# A nanobody against YtxJ, swap by swap

The target is the bacillithiol system redox-active protein YtxJ from an Acidobacteriota bacterium, possibly a single domain of it: MIVDLRQDHDLEDLVDRSKTDPVLIFKHSTQCPISAQAYEEFTDFAEGARGLVCGAVLVIENRRLSNAIAERFGLRHESPQALLIKDGRVVWHASHWSITSESLTEALVSYAESTHQRN

The starting nanobody is: DVQLQESGGGLVQAGGSLRLSCAASGSTFPAIVSGWWRQAPGKEREFVARIIVSGITTLADSVKGRFTISIDSAENTLALQMNRLKPEDTAVYYCFAFYRRQYWGQGTQVTVSS

Structure prediction before any mutation:
């Protein structure tokens, strides 16, 4: 299930969730073929990702929220853009054609197997 | 929280097979990442196999074609089928799961005699 981010509190809820569950946010442009292809990769990945909280923001329709995401994490806005968040921090991001089922998988695995989390 | 318990280790002759199982308490497989690592005496723990929540599997080069990782939904367990075992496969095998944080089992000894 993918949460539709439309308002500031939707983002805050996901940031709070990131204290417990890793959260993946996708910035989507409905007018961009690259974003459409990346969005299909993202949605296919999210359908199998039990324990991963996923959200999407339509960057044109929700421009203010899209800009707020960039400001909050100090990350240059791009679309399409995927952000993996844990404990309120972006631990991985990718943009444009770099967003694939493979790169999303590698990001999640790399985070999950990181030695700094052992204990 | 999650506790992992391995079973199925033991002594086997080279060329033989073993099937390891890992049961998780409180949570069901698949986890976001589930896997097997091993550690031989005097060596660092090394990756053997993983399966992610989407079903994609990855095996270490040294075990490709011989080992298979799977999740048994009916039994709620992670399994490692080990075929054509070699003395070099001798190690303690650890179950690993990432579900909000890392969890490791206590390990099960696999010994392959020549």
């Amino acid at each position: 299930m993918i949460v539709d981010l439309r308002q500031d509190h939707d983002l805050e809820d996901l940031v709070d969730r990131s204290k417990t569950d890793p959260v993946l946010i996708f910035k989507h442009s409905t007018q961009c073929p690259i974003s459409a292809q990346a969005y299909e990769e993202f949605t296919d990945f999210a359908e199998g990702a039990r324990g991963l909280v996923c959200g999407a923001v339509l960057v044109i329709e929700n421009r203010r929220l899209s800009n707020a995401i960039a400001e909050r994490f100090g990350l240059r806005h791009e679309s399409p853009q995927a952000l993996l968040i844990k404990d309120g921090r972006v631990v991985w991001h990718a943009s444009h054609w770099s967003i694939t089922s493979e790169s999303l998988t590698e990001a999640l695995v790399s985070y999950a197997e990181s030695t700094h989390q052992r204990n | 929280d999650v506790q992992l318990q391995e079973s199925g280790g033991g002594l086997v002759q080279a060329g033989g097979s073993l099937r390891l199982s890992c049961a998780a308490s409180g949570s069901t497989f698949p986890a976001i990442v589930s896997g097997w690592w091993r550690q031989a005496p005097g060596k660092e723990r090394e990756f053997v196999a993983r399966i992610i929540v989407s079903g994609i599997t990855t095996l270490a080069d040294s075990v490709k074609g011989r080992f298979t990782i799977s999740i048994d939904s009916a039994e709620n367990t992670l399994a490692l089928q080990m075929n054509r075992l070699k003395p070099e496969d001798t190690a303690v095998y650890y179950c690993f799961a990432f579900y909000r944080r890392q969890y490791w089992g206590q390990g099960t000894q696999v010994t392959v005699s020549s």

The site on YtxJ spans a helical face from Thr105 to Glu113, the C-terminal stretch beyond it, a patch around Gly48 and Ala49, and a loop carrying Asp21 and Pro22. Numbering is sequential along each chain, with no antibody scheme. All structures and binding outcomes here are computed, and none has been checked by experiment. Each mutant is built on and compared with the current lead, initially the starting nanobody.

## Along the target helix and its flanks

The first mutant combines Thr28→Asp and Phe96→Ile, and is predicted to weaken the interaction greatly. In the lead, Thr28 of CDR1 has no lasting contact, while Phe96 of CDR3 rests against target Glu113. The mutant cannot be placed reliably. I suspect position 96, though the swaps are not separated.

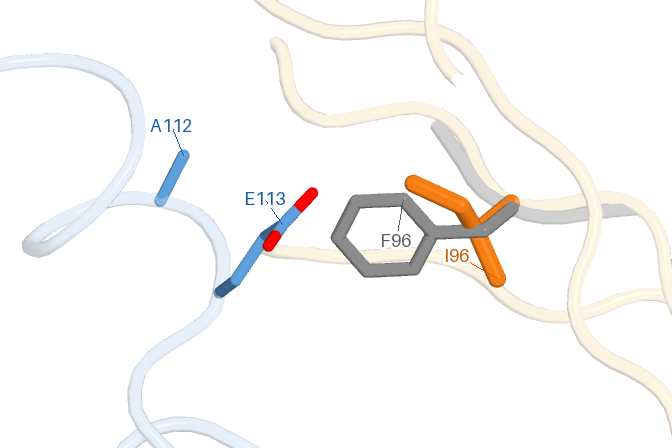
Phe96→Ile is overlaid on the lead's pose near target Ala112 and Glu113, with the old side chain gray, the new one orange and target residues blue. The close-ups each come from a single predicted structure, whose polar contacts are dashed; some don't hold up in repeat predictions, and the text doesn't count them.

With Arg50→Gln and Ile52→Phe, predicted affinity sinks far below the current lead's. In CDR2, Arg50 lies on target Val109 and forms a salt bridge with Glu113, while Ile52 touches target Thr105. No convincing pose survives. Glutamine removes the charge and phenylalanine adds bulk, so either could be responsible.

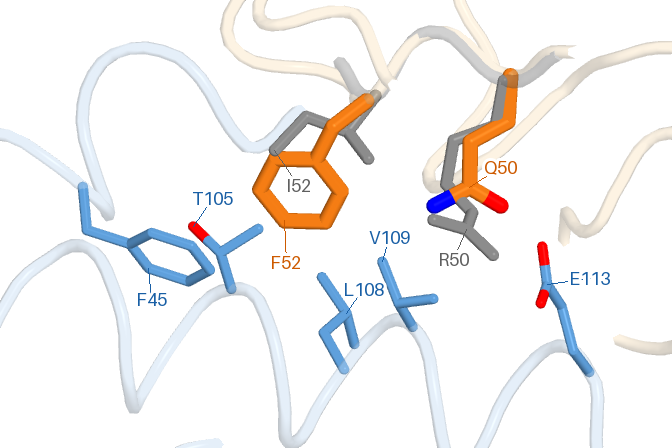
Arg50→Gln and Ile52→Phe are overlaid on the lead's pose beside target Thr105, Val109 and Glu113.

The Gln102→Asp mutant is classed as strongly affinity-reducing in the prediction. Binder Gln102 hydrogen-bonds to the target backbone at Ala112, Ser114 and Arg118, and leans on Gln117 and Arg118. Aspartate is shorter and its charged side chain cannot donate hydrogen bonds, which may be why no dependable pose emerges.

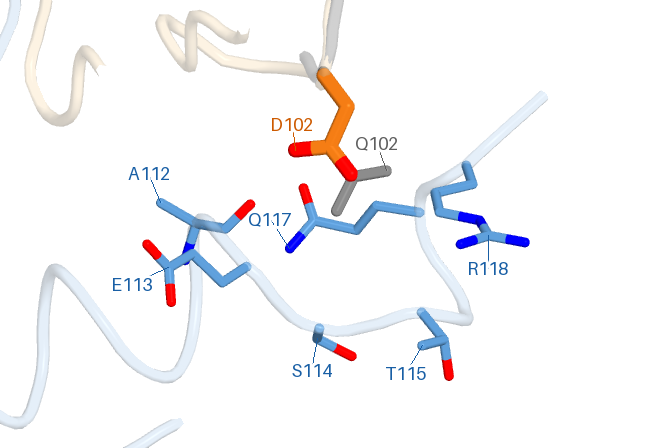
Gln102→Asp is overlaid on the lead's pose among target Ala112, Ser114, Gln117 and Arg118.

The thing to know about Ile52→Tyr with Ser54→Asn is that it sharply weakens the modelled interaction. Binder Ile52 meets target Thr105, and Ser54 only grazes target Gly48. Both replacements are larger, so crowding is plausible, but the mutant's placement is too uncertain to show it.

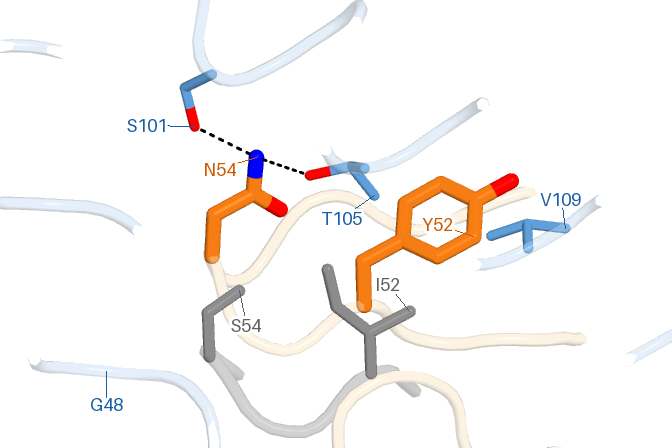
Ile52→Tyr and Ser54→Asn appear with target Gly48, Ser101, Thr105 and Val109.

For Thr28→Ser with Phe98→Ser, expected affinity falls far below the lead's. Binder Thr28 makes no steady contact, whereas the Phe98 ring nestles among target Pro22, Tyr111 and Ala112. Serine cannot fill that largely nonpolar space, the likelier reason this mutant has no settled pose.

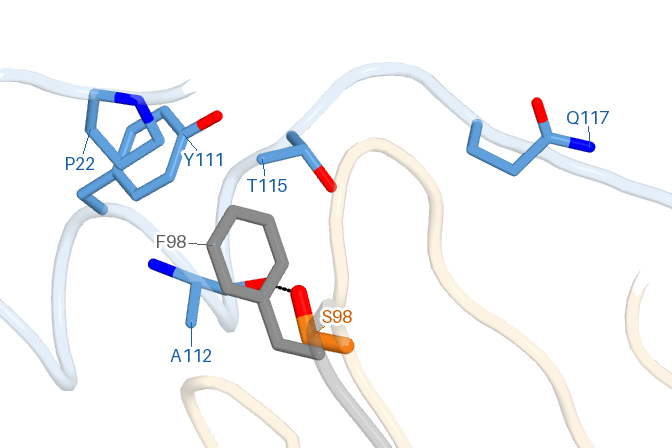
Phe98→Ser is shown with target Pro22, Tyr111 and Ala112.

Thr57→Lys with Phe98→Gln is computed to be strongly affinity-reducing. Binder Thr57 has no regular partner on the target, so suspicion again falls on losing the ring at 98. Glutamine is longer than serine but still polar, and the complex is again poorly defined.

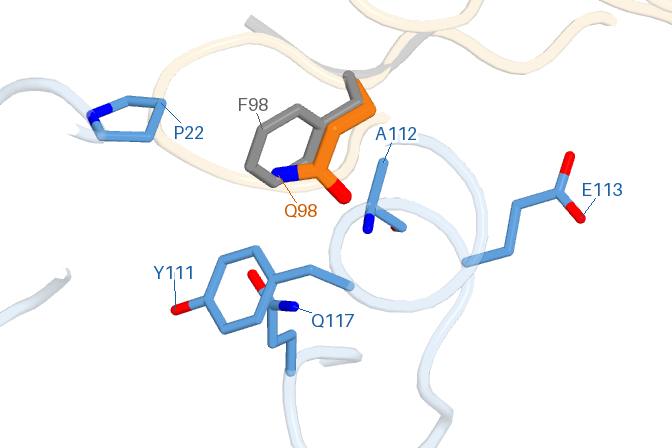
Phe98→Gln is overlaid on the lead's pose against target Pro22, Tyr111 and Ala112.

Phe96→Leu, on its own, greatly weakens the predicted interaction. The binder gives up the ring that lay against target Glu113, and no trustworthy pose remains. Hydrophobic character alone is apparently insufficient here, and shape probably matters.

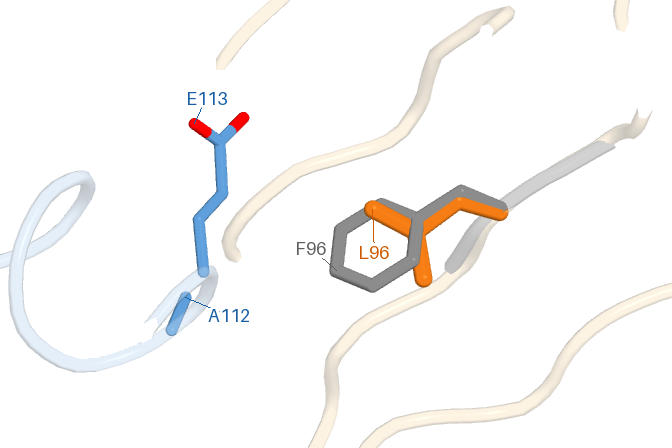
Phe96→Leu is overlaid on the lead's pose beside target Ala112 and Glu113.

The affinity of the Val53→Trp, Phe96→Lys mutant is predicted to drop below the lead's. Binder Val53 touches target Gly48, Ala49 and Arg50; tryptophan covers target Phe45, Gly48, Ala49 and Thr105 and hydrogen-bonds to the Gly48 backbone. Lys96 trades packing on target Glu113 for a hydrogen bond to the Ala112 backbone. The pose shifts, with binder Ile52 losing target Thr105 and binder Gln102 losing its bond to Ser114. The gains seem not to cover the losses, though neither swap can be blamed alone.

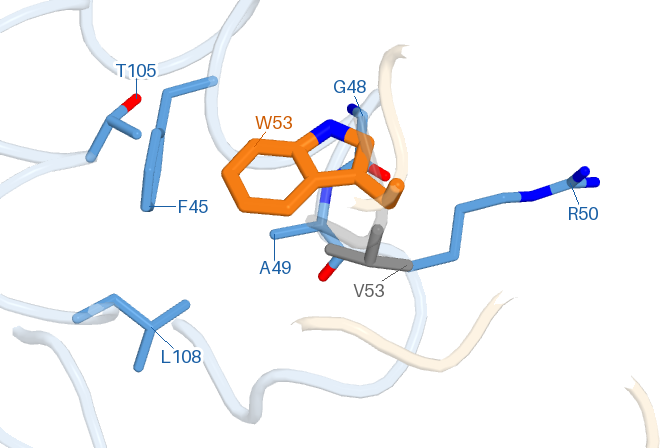
Val53→Trp is shown with target Phe45, Gly48, Ala49 and Thr105.

## CDR3, the Asp21 loop and the helix end

Ile56→Thr with Arg100→Asn is classed as strongly affinity-enhancing in the prediction, and becomes the current lead. Binder Ile56 only brushes target Thr105, and threonine makes no lasting contact. Arg100 lies against target Thr20 and Asp21, forming a salt bridge with the latter; Asn100 instead touches and hydrogen-bonds to Asp21. The pose shifts, and binder Arg101 takes over the salt bridge.

Elsewhere, binder Ile32 moves from target Gly51 to Ala49 and binder Arg50 gains packing on Glu113, while binder Val33 and Val53 lose Ala112 and Ala49 respectively. I read the shared hold on Asp21 as the likely benefit, but the two swaps are not tested separately.

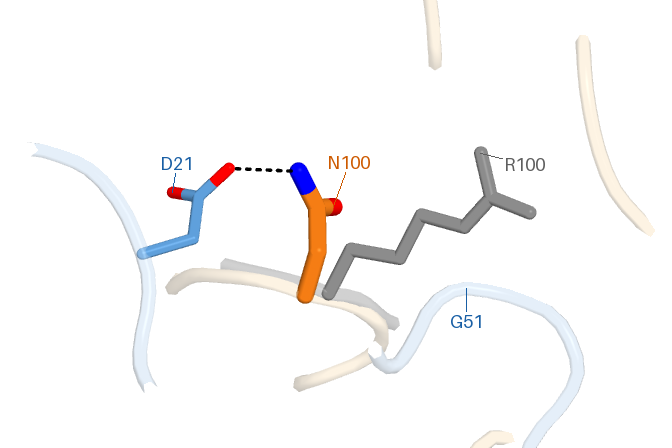
Arg100→Asn is shown near target Asp21 and Gly51, with the old binder overlaid on the new pose.

Phe96→Pro strengthens the predicted interaction and is carried forward. In the shifted lead, binder Phe96 barely reaches target Ala112, whereas proline sits against His116. Binder Trp37 gains target Gln117 and Phe98 gains Pro22, although Gln102 loses its bond to the Ala112 backbone. The aromatic ring may have become dispensable in this pose, letting a compact, rigid residue fit better.

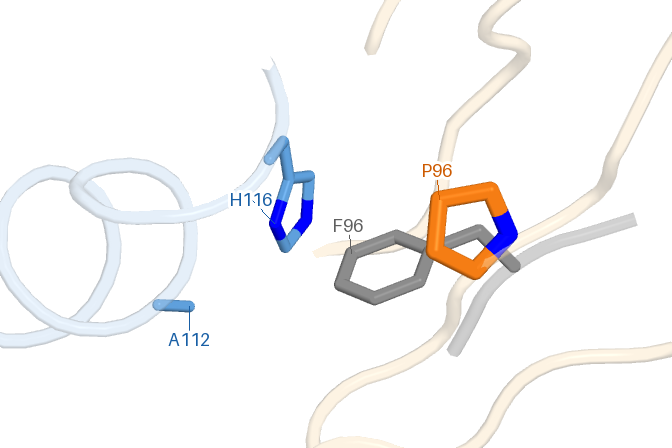
Phe96→Pro appears beside target Ala112 and His116.

The Asn100→Asp mutant's computed affinity sinks below the current lead's. Binder Asn100 hydrogen-bonds to target Asp21 and now touches Gly51. Aspartate keeps the Gly51 contact but replaces the bond with a negative charge close to Asp21. Since size hardly changes, repulsion and the lost donor are the natural explanation.

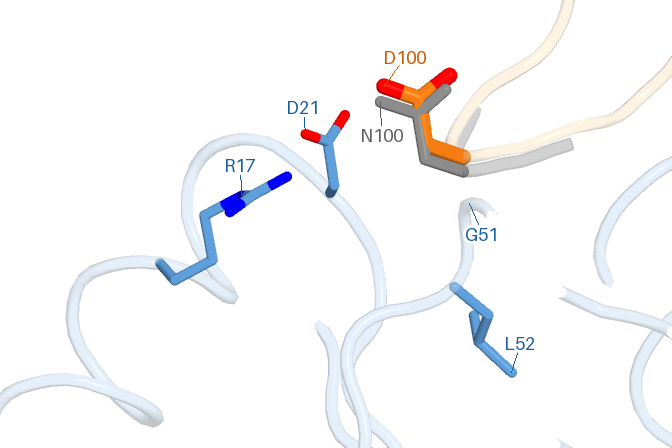
Asn100→Asp is shown with target Arg17, Asp21, Gly51 and Leu52.

## Around the Ala49 patch and across the site

Ile32→Ser with Tyr99→Val comes out as strongly affinity-reducing in the model. Binder Ile32 sits in a hydrophobic cluster of target Ala49, Leu52 and Leu108, while Tyr99 only skims Leu52. The mutant has no reliable pose. Putting a small polar residue in that cluster looks the more damaging change, though valine may contribute.

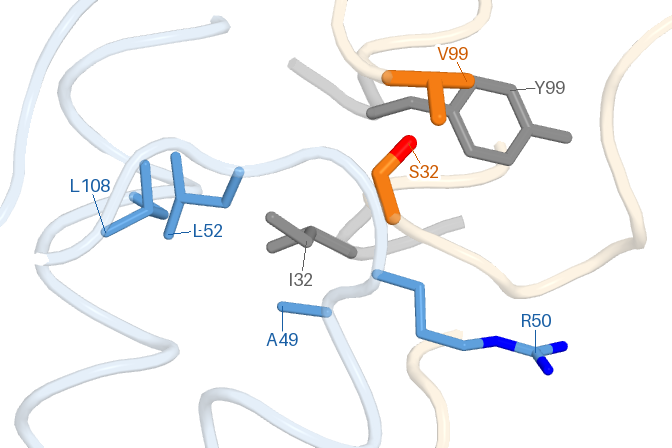
Ile32→Ser and Tyr99→Val are overlaid on the lead's pose near target Ala49, Leu52 and Leu108.

Pro96→Ile together with Arg101→Lys is predicted to weaken binding severely. The swaps disturb both the proline against target His116 and the arginine paired with target Asp21, leaving placement uncertain. Lysine keeps the charge but not arginine's reach or flat bonding group, and isoleucine relaxes proline's backbone restraint. Either could matter.

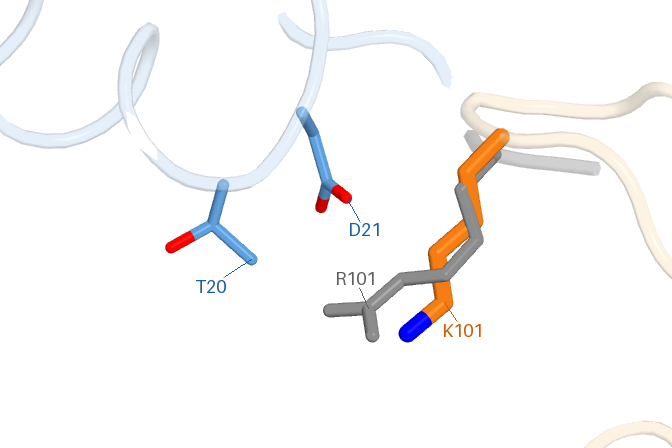
Arg101→Lys is overlaid on the lead's pose beside target Thr20 and Asp21.

With Arg50→Asn and Asn100→His, expected affinity falls far below the lead's. The binder loses the Arg50 salt bridge to target Glu113 and the Asn100 bond to Asp21, and docks differently. Asn50 just grazes the target's own Arg50, while His100 touches target Thr105 and makes a backbone hydrogen bond with Ser101. The original polar pairs probably help set the orientation.

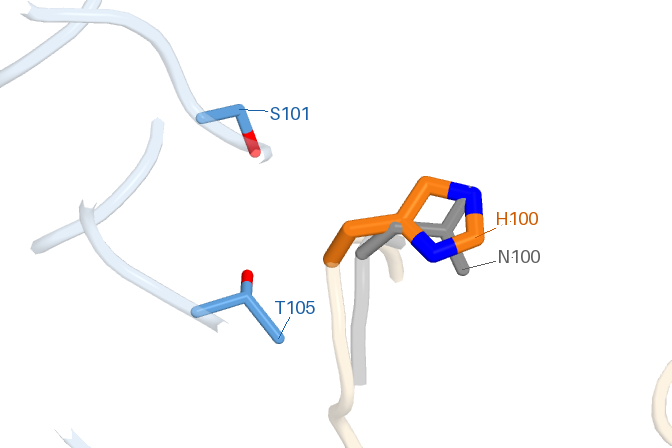
Asn100→His is shown near target Ser101 and Thr105, with the old binder overlaid on the new pose.

The prediction for Phe98→Trp with Arg101→Ile is a large reduction in affinity. Binder Phe98 fits among target Pro22, Leu108, Tyr111 and Ala112, where tryptophan may be too big. Isoleucine cannot replace the Arg101 salt bridge to target Asp21. Without a credible pose, both explanations stay open.

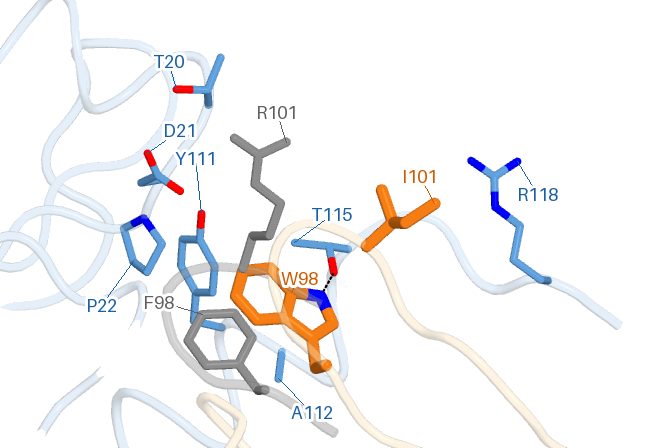
Phe98→Trp and Arg101→Ile appear with target Asp21, Pro22, Tyr111 and Ala112.

Val53→Phe with Tyr99→Phe strengthens the modelled interaction, and both swaps are kept. Binder Val53 touches only target Gly48, while phenylalanine also reaches Phe45 and Ala49. Position 99 stays peripheral, exchanging a light touch on target Leu52 for others on target Arg50 and Gly51. Binder Val33 regains Ala112, while binder Ile52 and Asn100 lose Thr105 and Gly51 respectively. Broader nonpolar packing at 53 is a plausible cause, though no mutant isolates it.

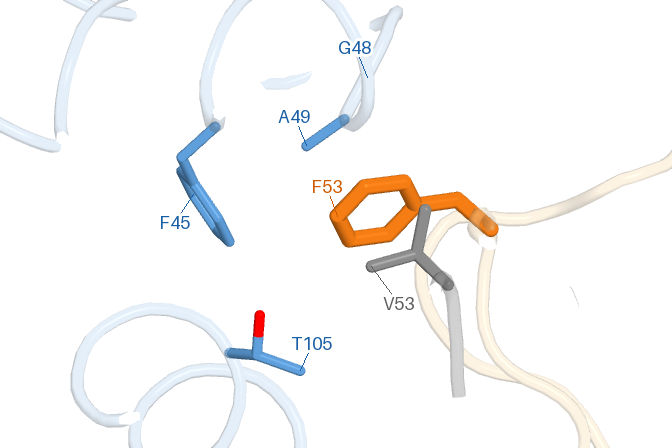
Val53→Phe is shown with target Phe45, Gly48, Ala49 and Thr105.

## The whole interface

The best design carries Val53→Phe, Ile56→Thr, Phe96→Pro, Tyr99→Phe and Arg100→Asn. Its interface is modelled with confidence, and it is predicted to bind far better than the starting nanobody.

Its sequence is: DVQLQESGGGLVQAGGSLRLSCAASGSTFPAIVSGWWRQAPGKEREFVARIIFSGTTTLADSVKGRFTISIDSAENTLALQMNRLKPEDTAVYYCPAFFNRQYWGQGTQVTVSS

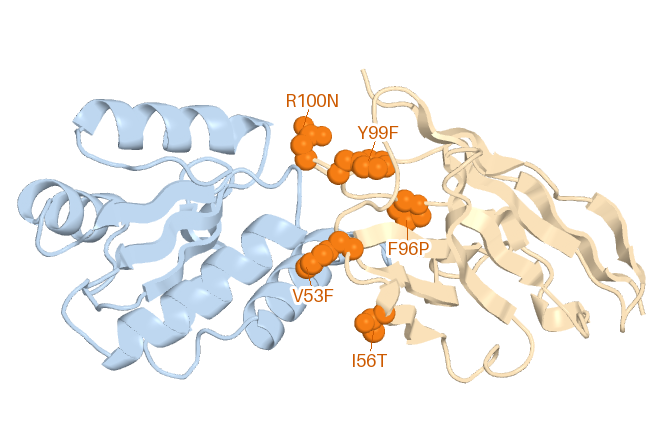
The final complex shows the target in pale blue and the binder in pale orange, with side chains that differ from the start as orange spheres.

The predictions favor a nonpolar center held between two polar anchors. In the center, binder Ile32 covers target Ala49, Leu52 and Leu108, Val33 meets Val109 and Ala112, and Phe98 fits between Pro22 and the helix. Phenylalanine at binder position 53 extends this surface to target Phe45.

The anchors are the target's acids: Glu113 pairs with binder Arg50, and Asp21 with a neutral donor, Asn100, beside a positive Arg101. In this pose, target His116 is best served by proline at binder position 96, with Gln102 and framework residues Trp37, Arg45 and Trp104 also gathered around it.

The predictions argue against aspartate at binder position 100 and, in the starting pose, against aspartate at 102 or leucine at 96. Paired swaps suggest, less firmly, avoiding polar residues at 32 and 98, tryptophan at 98, aromatics at 52, isoleucine at 96, and the loss of either anchoring arginine.